The target is a bacterial DUF1579 domain-containing protein.

Target sequence: MHAEPLPEHQWLNRLVGSWRSEASAQMGPNEPPIKLEGTESFRSVGGVWFIGEGTGQMPGGDPTQTIMSLGYDGRQGRYVGTFLGSMMHEIWIYVGSLDAARQKLVLDTTGPNFEQDGMAQYQDIIEFISDDHRTLSSQILDKEGVWQPFMTAHYYRTA

Starting minibinder: MTEEELKQEIKNNIETVEKYLKHMEEEAKTDELYARVYKRQKEEYEKVQESKDLYEQKSILDLRLYTIMGFLMYKEKNQ

The two are predicted to dock like this:
């Protein structure tokens, strides 16, 4: 028995394949930016779930491994997913929506604020620039209710 | 991963965390958010010295680096 994919699952299928990633991190005003490179391989699970396994680096050079899972809950009308990695103990739970232009998937999640004395709202945003180039951007909702970006990674298809 | 590779990663991570904590300490003199975040990260980092388990030490350091990286990227992009 197979669940029939919805158009929303078909949109997620754009992720399937192999990707190289890069991000630039400015860790202080008097330091050169750090170039962070990695990979990500997305596979389909029955055309309705999509699993991305990534590799990357921490400052200091330590390798990292990550898993992103994405799906669409047709009964509730929302994208769903998770993010986890070798450098953290908690799992991030996504609930998301696709913009009207069907170019940006906005994934809402919550986690510790920077002070680690409470929780904050975050968004991870997946945007396709072309079929072979996408970004993953992260932002945090500040205390004044303004979204503040803090990370952008570029992904280029390799297969 | 061999025990020697793990010890080398821990040593590298300690050096990197201490570098960033020193930077944060200096910024904390004139920035209240830096001061609050520095205090918390320093307290959590000091637990490395209390641990006898190499994997626990690595876990603490990895989480410190991940957390510090996110904060520093935020400050640099929003200053």
């Amino acid at each position: 028995m197979h669940a029939e994919p919805l158009p929303e699952h078909q949109w997620l299928n754009r992720l399937v394949g192999s990707w190289r990633s890069e991000a630039s991190a400015q860790m202080g005003p008097n330091e050169p930016p750090i170039k962070l490179e990695g990979t990500e391989s997305f596979r389909s699970v029955g055309g309705v779930w999509f699993i991305g396994e990534g590799t990357g680096q921490m400052p200091g050079g330590d390798p990292t491994q990550t898993i992103m899972s994405l799906g669409y809950d047709g009964r509730q009308g929302r994208y769903v997913g998770t993010f986890l990695g070798s450098m953290m103990h908690e799992i991030w739970i996504y609930v998301g929506s696709l913009d009207a232009a069907r170019q940006k998937l906005v994934l809402d999640t919550t986690g510790p604020n920077f002070e680690q004395d409470g929780m904050a709202q975050y968004q991870d945003i997946i945007e396709f620039i072309s079929d072979d180039h996408r970004t993953l951007s992260s932002q945090i909702l500040d205390k004044e209710g303004v979204w503040q970006p803090f990370m952008t990674a570029h992904y280029y298809r390799t297969a | 991963m061999t025990e020697e590779e793990l010890k080398q990663e821990i040593k590298n991570n300690i050096e990197t965390v201490e570098k960033y904590l020193k930077h944060m300490e200096e910024e904390a003199k004139t920035d209240e958010l830096y001061a609050r975040v520095y205090k918390r990260q320093k307290e959590e980092y000091e637990k490395v010295q209390e641990s006898k388990d190499l994997y626990e030490q690595k876990s603490i350091l990895d989480l410190r680096l991940y957390t510090i990286m996110g904060f520093l990227m935020y400050k640099e992009k929003n200053q």

All structures and effects described here are computed predictions, not measurements, and real binding may differ.

## Step 1: F71L

F71L is predicted to weaken affinity sharply compared with the starting design, which remains our reference. Phe71, on the binder's third helix, rests against the target's Phe114. Leucine still reaches that ring, so contact alone seems insufficient: a branched side chain may be a poor substitute for a flat aromatic partner.

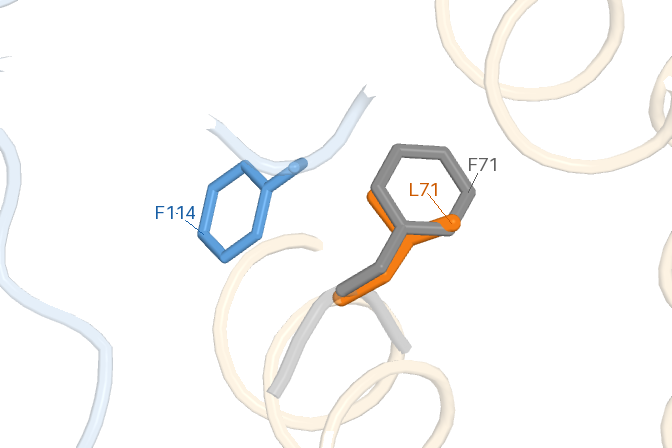
F71L beside the target's Phe114, with the old side chain in gray, the new one in orange and the target in blue. Dashes in these pictures mark polar contacts in a single prediction; the text follows the consensus of the predictions, so the two can differ.

## Step 2: F71N/L72S

The binder with F71N/L72S should bind far less avidly than the reference. Phe71 and Leu72 normally cover the target's Phe114 and Met27, respectively. Small polar replacements probably suit those greasy surfaces poorly, but the variant cannot be placed reliably on the target, so its contacts are unknown. Both mutations are dropped.

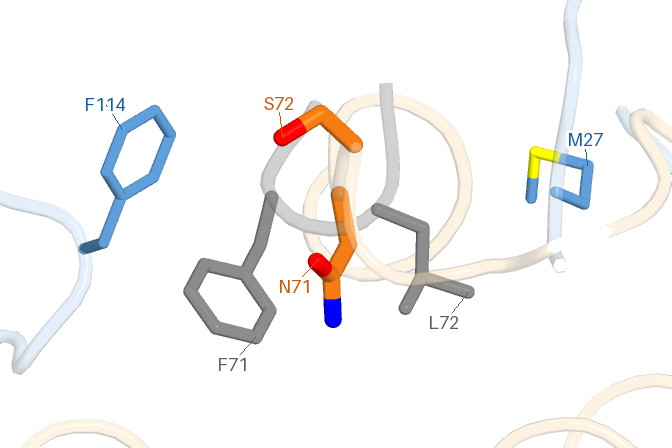
F71N/L72S overlaid on the earlier design's pose, with the target's Met27 and Phe114.

## Step 3: K19M/E76D

For K19M/E76D, predicted binding is lower, and the reference stands. On the binder's first helix, Lys19 forms a salt bridge with the target's Glu31, whereas methionine finds no lasting partner. On the third helix, shortening Glu76 to aspartate keeps contact with the target's Gln26 but gives up Gly28 and Pro29. Either loss could be responsible.

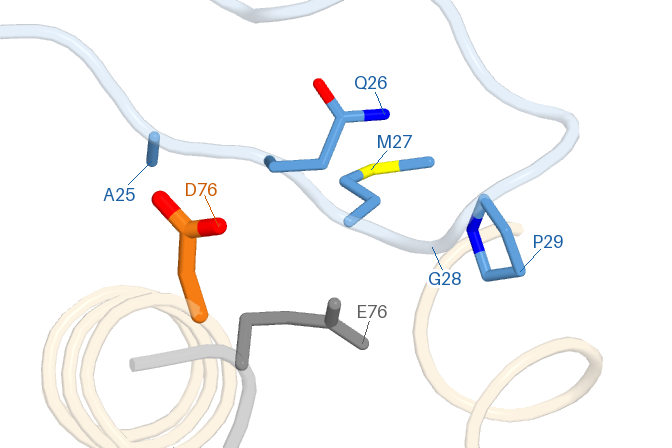
E76D beside the target's stretch from Ala25 to Pro29.

## Step 4: N13L/L63A

The prediction for N13L/L63A is essentially unaltered binding, and the pair is not kept. On the first helix, Asn13 trades its hydrogen bond to the target's Asp62 for leucine packing against neighboring Gly61. Binder position 63, on the third helix, only grazes the target's Met87 as either leucine or alanine, so there may be little to lose.

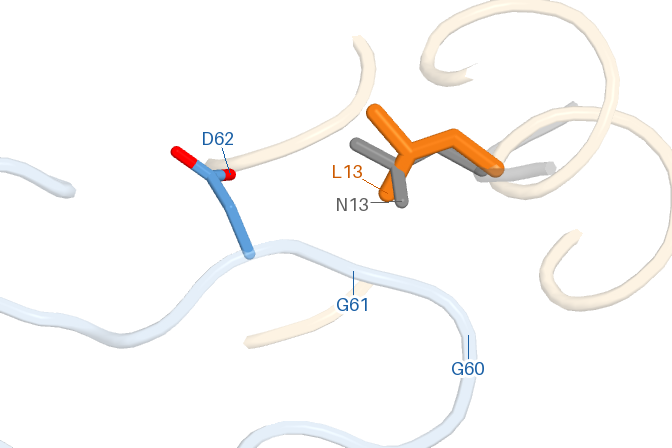
N13L with the target's Gly60, Gly61 and Asp62.

## Step 5: F71W/K77L

With F71W/K77L, modelled affinity falls steeply, so the reference is unchanged. There, Phe71 meets the target's Phe114, and Lys77 lies against the target's Pro149 and Phe150. The variant has no dependable bound structure to compare. Tryptophan may be too bulky despite being aromatic, though its effect cannot be separated from that of K77L.

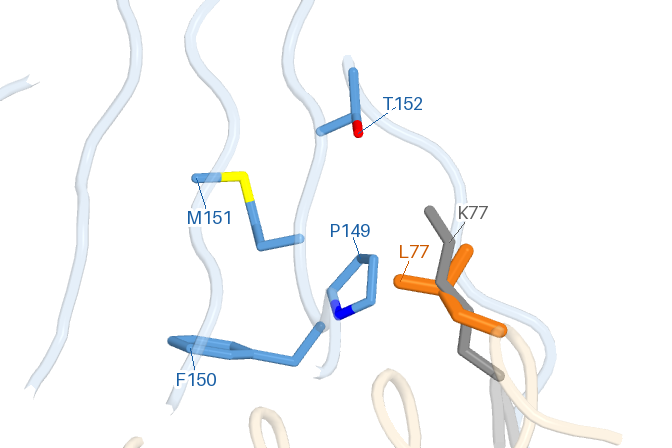
K77L with the target's Pro149, Phe150, Met151 and Thr152.

## Step 6: Y20F/E76I

It would seem that Y20F/E76I leaves predicted affinity lower, and it is set aside. Without its hydroxyl, binder residue 20 still sits against the target's Met27 and Pro59. Ile76 touches the target's Gln26 and Gly28 as glutamate does, but exchanges Pro29 for Met27. Two polar groups are gone, yet these similar contacts offer no clear explanation.

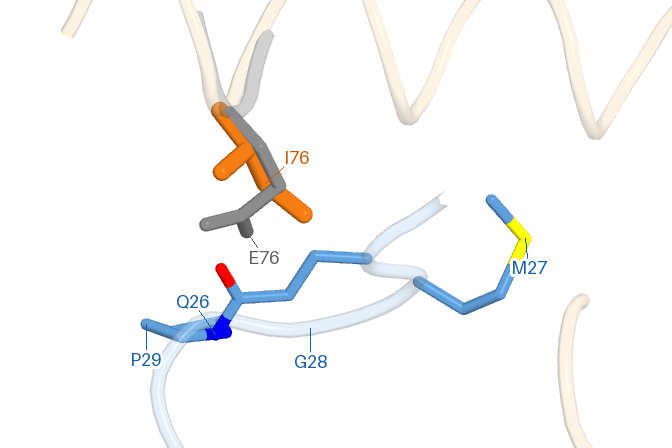
E76I along the target's loop from Gln26 to Pro29.

## Step 7: L63N

L63N is expected to improve affinity, and it becomes the new reference. Where leucine merely brushes the target's Met87, asparagine makes a hydrogen bond to that residue's backbone. Even a hydrophobic loop residue has polar backbone atoms, and satisfying one plausibly explains the gain. It comes despite a lost hydrogen bond between the binder's Gln41 and the target's Gln116.

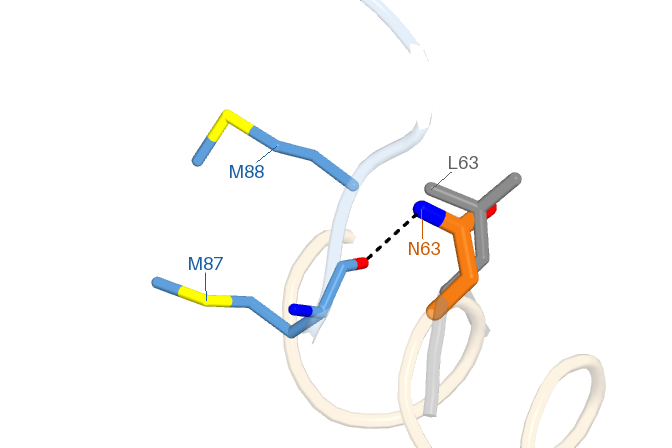
L63N next to the target's Met87 and Met88.

## Step 8: K19E/R64K

The binder with K19E/R64K is expected to bind less avidly than the new reference, so neither mutation stays. Glu19 puts a negative charge near the target's Glu31, replacing a salt bridge with likely repulsion. Lys64, on the third helix, preserves arginine's hydrogen bond to the target's Gln116. The charge reversal is therefore the likelier cause, although it is not tested alone.

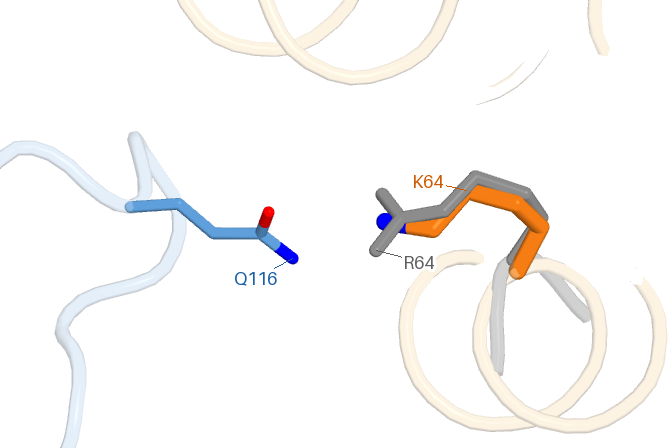
R64K beside the target's Gln116.

## Step 9: K77Q

For K77Q, computed binding is roughly steady, and the reference keeps Lys77. At this end of the third helix, lysine and glutamine both lean on the target's Phe150. That suggests the contact depends more on the side chain's carbon stem than on a positive charge.

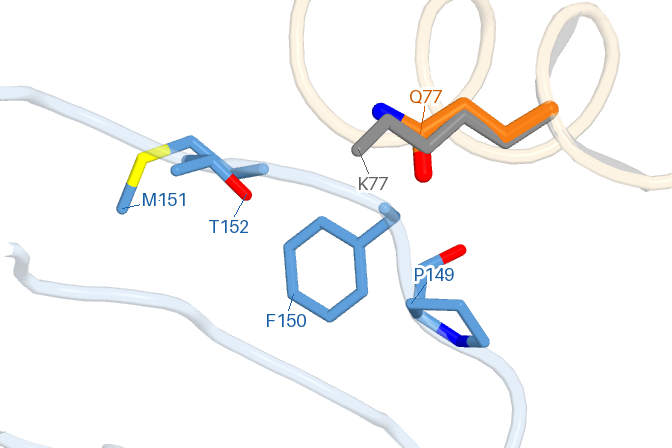
K77Q against the target's strand from Pro149 to Thr152.

## Step 10: L33I/R40I

Modelling points to impaired binding for L33I/R40I, and these second-helix mutations are discarded. Ile33 retains leucine's contact with the target's Glu115. Ile40 still touches the target's Gln116 but cannot reproduce arginine's hydrogen bond to its backbone, and no longer reaches Glu115. The binder's Val37 also loses the target's Phe114. Together, these changes suggest a looser hold on this loop.

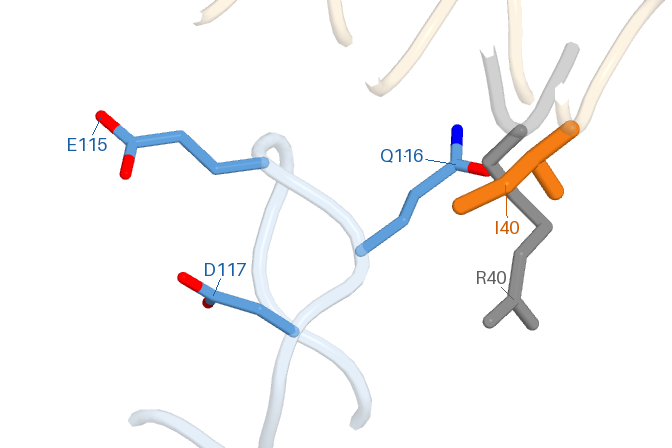
R40I with the target's Glu115, Gln116 and Asp117.

## Step 11: K19Y/N63W

With K19Y/N63W, predicted affinity drops, and the reference holds. Tyr19 packs against the target's Glu31 and hydrogen-bonds to it, but lacks lysine's charge. Trp63 settles on the target's Met88 at the expense of the hydrogen bond to the Met87 backbone. The added aromatic packing apparently fails to repay the original polar interactions.

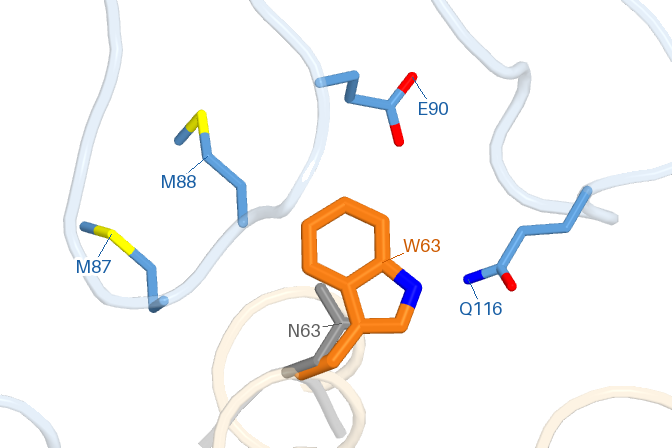
N63W among the target's Met87, Met88, Glu90 and Gln116.

## Step 12: R64Q/T67I

R64Q/T67I appears to leave computed affinity higher, and both mutations join L63N in the reference. Gln64 gives up arginine's hydrogen bond to the target's Gln116 and has no consistent contact. One helical turn along, Ile67 packs against Gln116, which threonine hardly reaches. The binder's Tyr66 also gains a hydrogen bond to the target's Trp92. Closer packing may outweigh the lost bond, but the credit belongs to the pair.

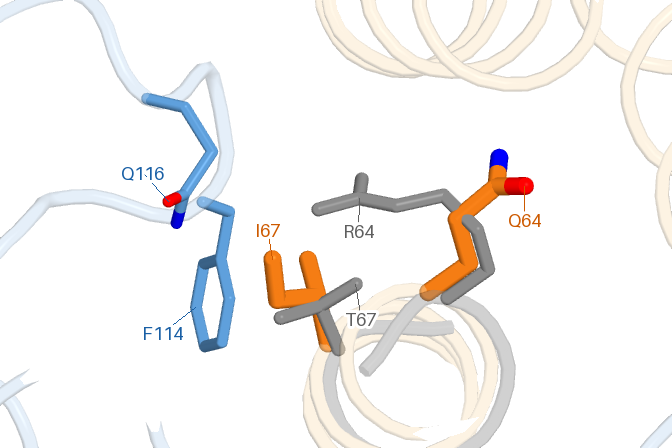
R64Q/T67I near the target's Phe114 and Gln116.

## Step 13: F71L

Made on the updated reference, F71L is again predicted to weaken affinity and is not retained. Leucine now only skims the target's Phe114, and the binder's Ser59 and Asn63 lose their contacts with the target's His89. The phenyl ring may therefore help seat the whole third helix.

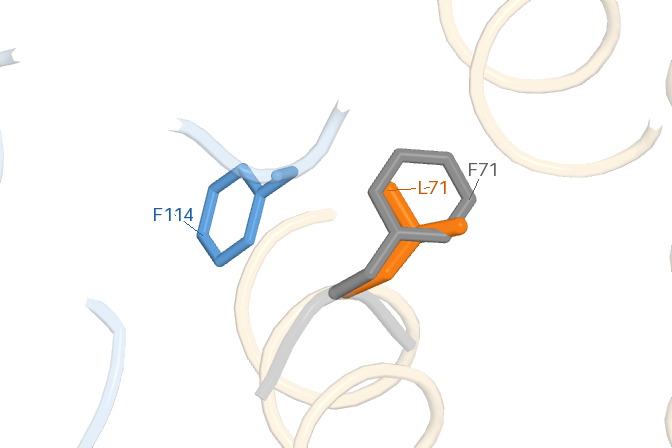
F71L in the updated design, beside the target's Phe114.

## Step 14: F71Q

The binder with F71Q is predicted to bind much less avidly than the reference, so Phe71 stays. Flexible, polar glutamine makes scant contact with the target's Phe114, probably leaving that ring poorly covered. New hydrogen bonds from the binder's His23 and Glu76 to the target's backbone at Met27 and Gln26 do not appear to compensate.

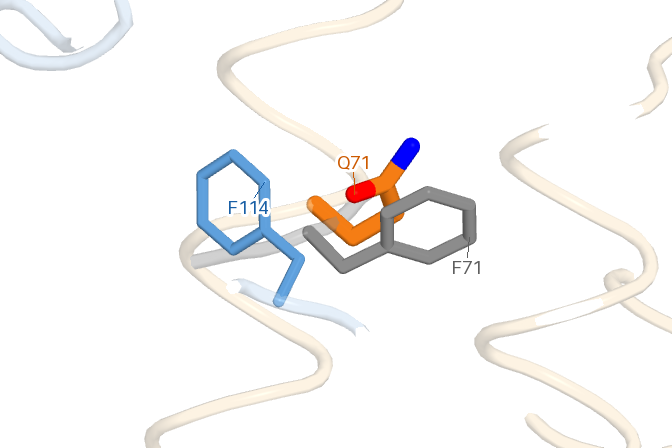
F71Q beside the target's Phe114.

## Step 15: F71I/M73L

For F71I/M73L, modelled binding is lower, and the pair is left behind. Isoleucine maintains contact with the target's Phe114 but offers no aromatic face. The binder's Met73 spans the target's Ala25, Phe150 and Met151, while the shorter, branched leucine reaches only Ala25. Both changes could contribute.

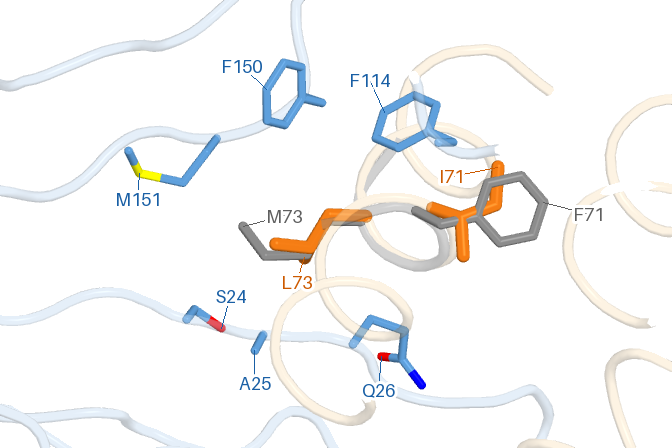
F71I/M73L with target residues including Ala25, Phe114, Phe150 and Met151.

## Step 16: R36E/L72V

The prediction for R36E/L72V is largely unaltered binding, so the reference remains. On the second helix, Glu36 still touches the target's Glu115, but loses arginine's salt bridge and brings a like charge close to both Glu115 and Asp117. Val72 keeps leucine's contact with the target's Met27. The contacts do not explain why this charge reversal is tolerated.

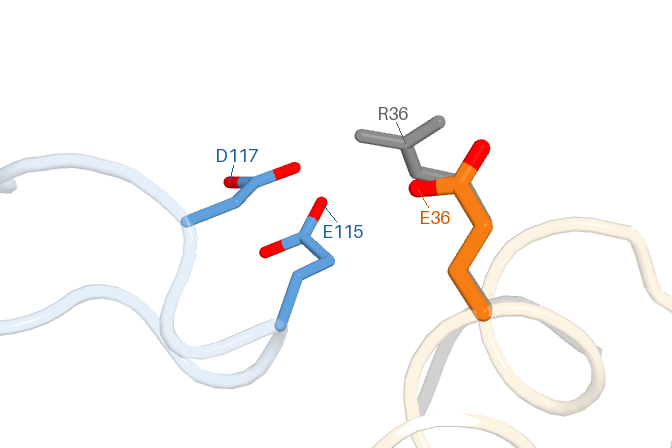
R36E near the target's Glu115 and Asp117.

## What this target wants

The best design carries L63N/R64Q/T67I. It has a confidently modelled interface and is predicted to bind far better than the starting design.

Final sequence: MTEEELKQEIKNNIETVEKYLKHMEEEAKTDELYARVYKRQKEEYEKVQESKDLYEQKSILDNQLYIIMGFLMYKEKNQ

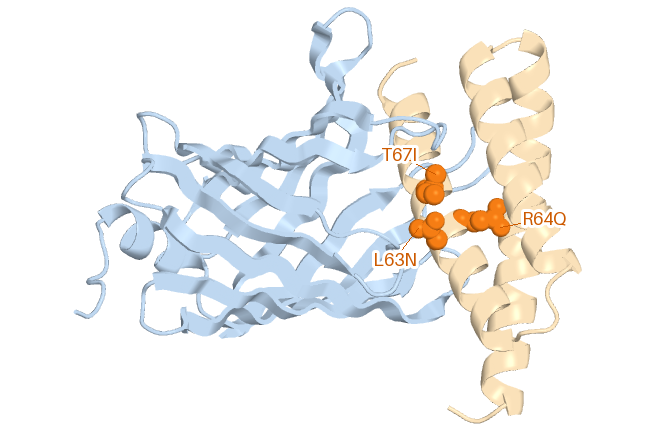
The final complex, with the target in pale blue, the binder in pale orange and the L63N/R64Q/T67I side chains as orange spheres.

The predictions favor an interface carried mainly by the binder's third helix. Their clearest preference is phenylalanine at position 71, against the target's Phe114: every replacement tried, whether aliphatic, polar or larger, fares worse alone or in a pair. They also favor asparagine at binder position 63, bonding to the target's Met87 backbone, and isoleucine at 67, paired with Gln64, to cover the target's Gln116. The binder's Tyr66, Met69 and Tyr74 add broad packing, though none is tested by mutation.

Less certainly, because the evidence comes from paired mutations, the predictions favor a positive Lys19 opposite the target's Glu31, Arg40 reaching the target's Gln116 backbone, and long side chains at the binder's Met73 and Glu76. Binder positions 13, 36, 72 and 77 appear to allow some change. The things to avoid are replacing Phe71, removing the positive charge at binder position 19, and trading the backbone hydrogen bonds made by Arg40 or Asn63 for hydrophobic contact.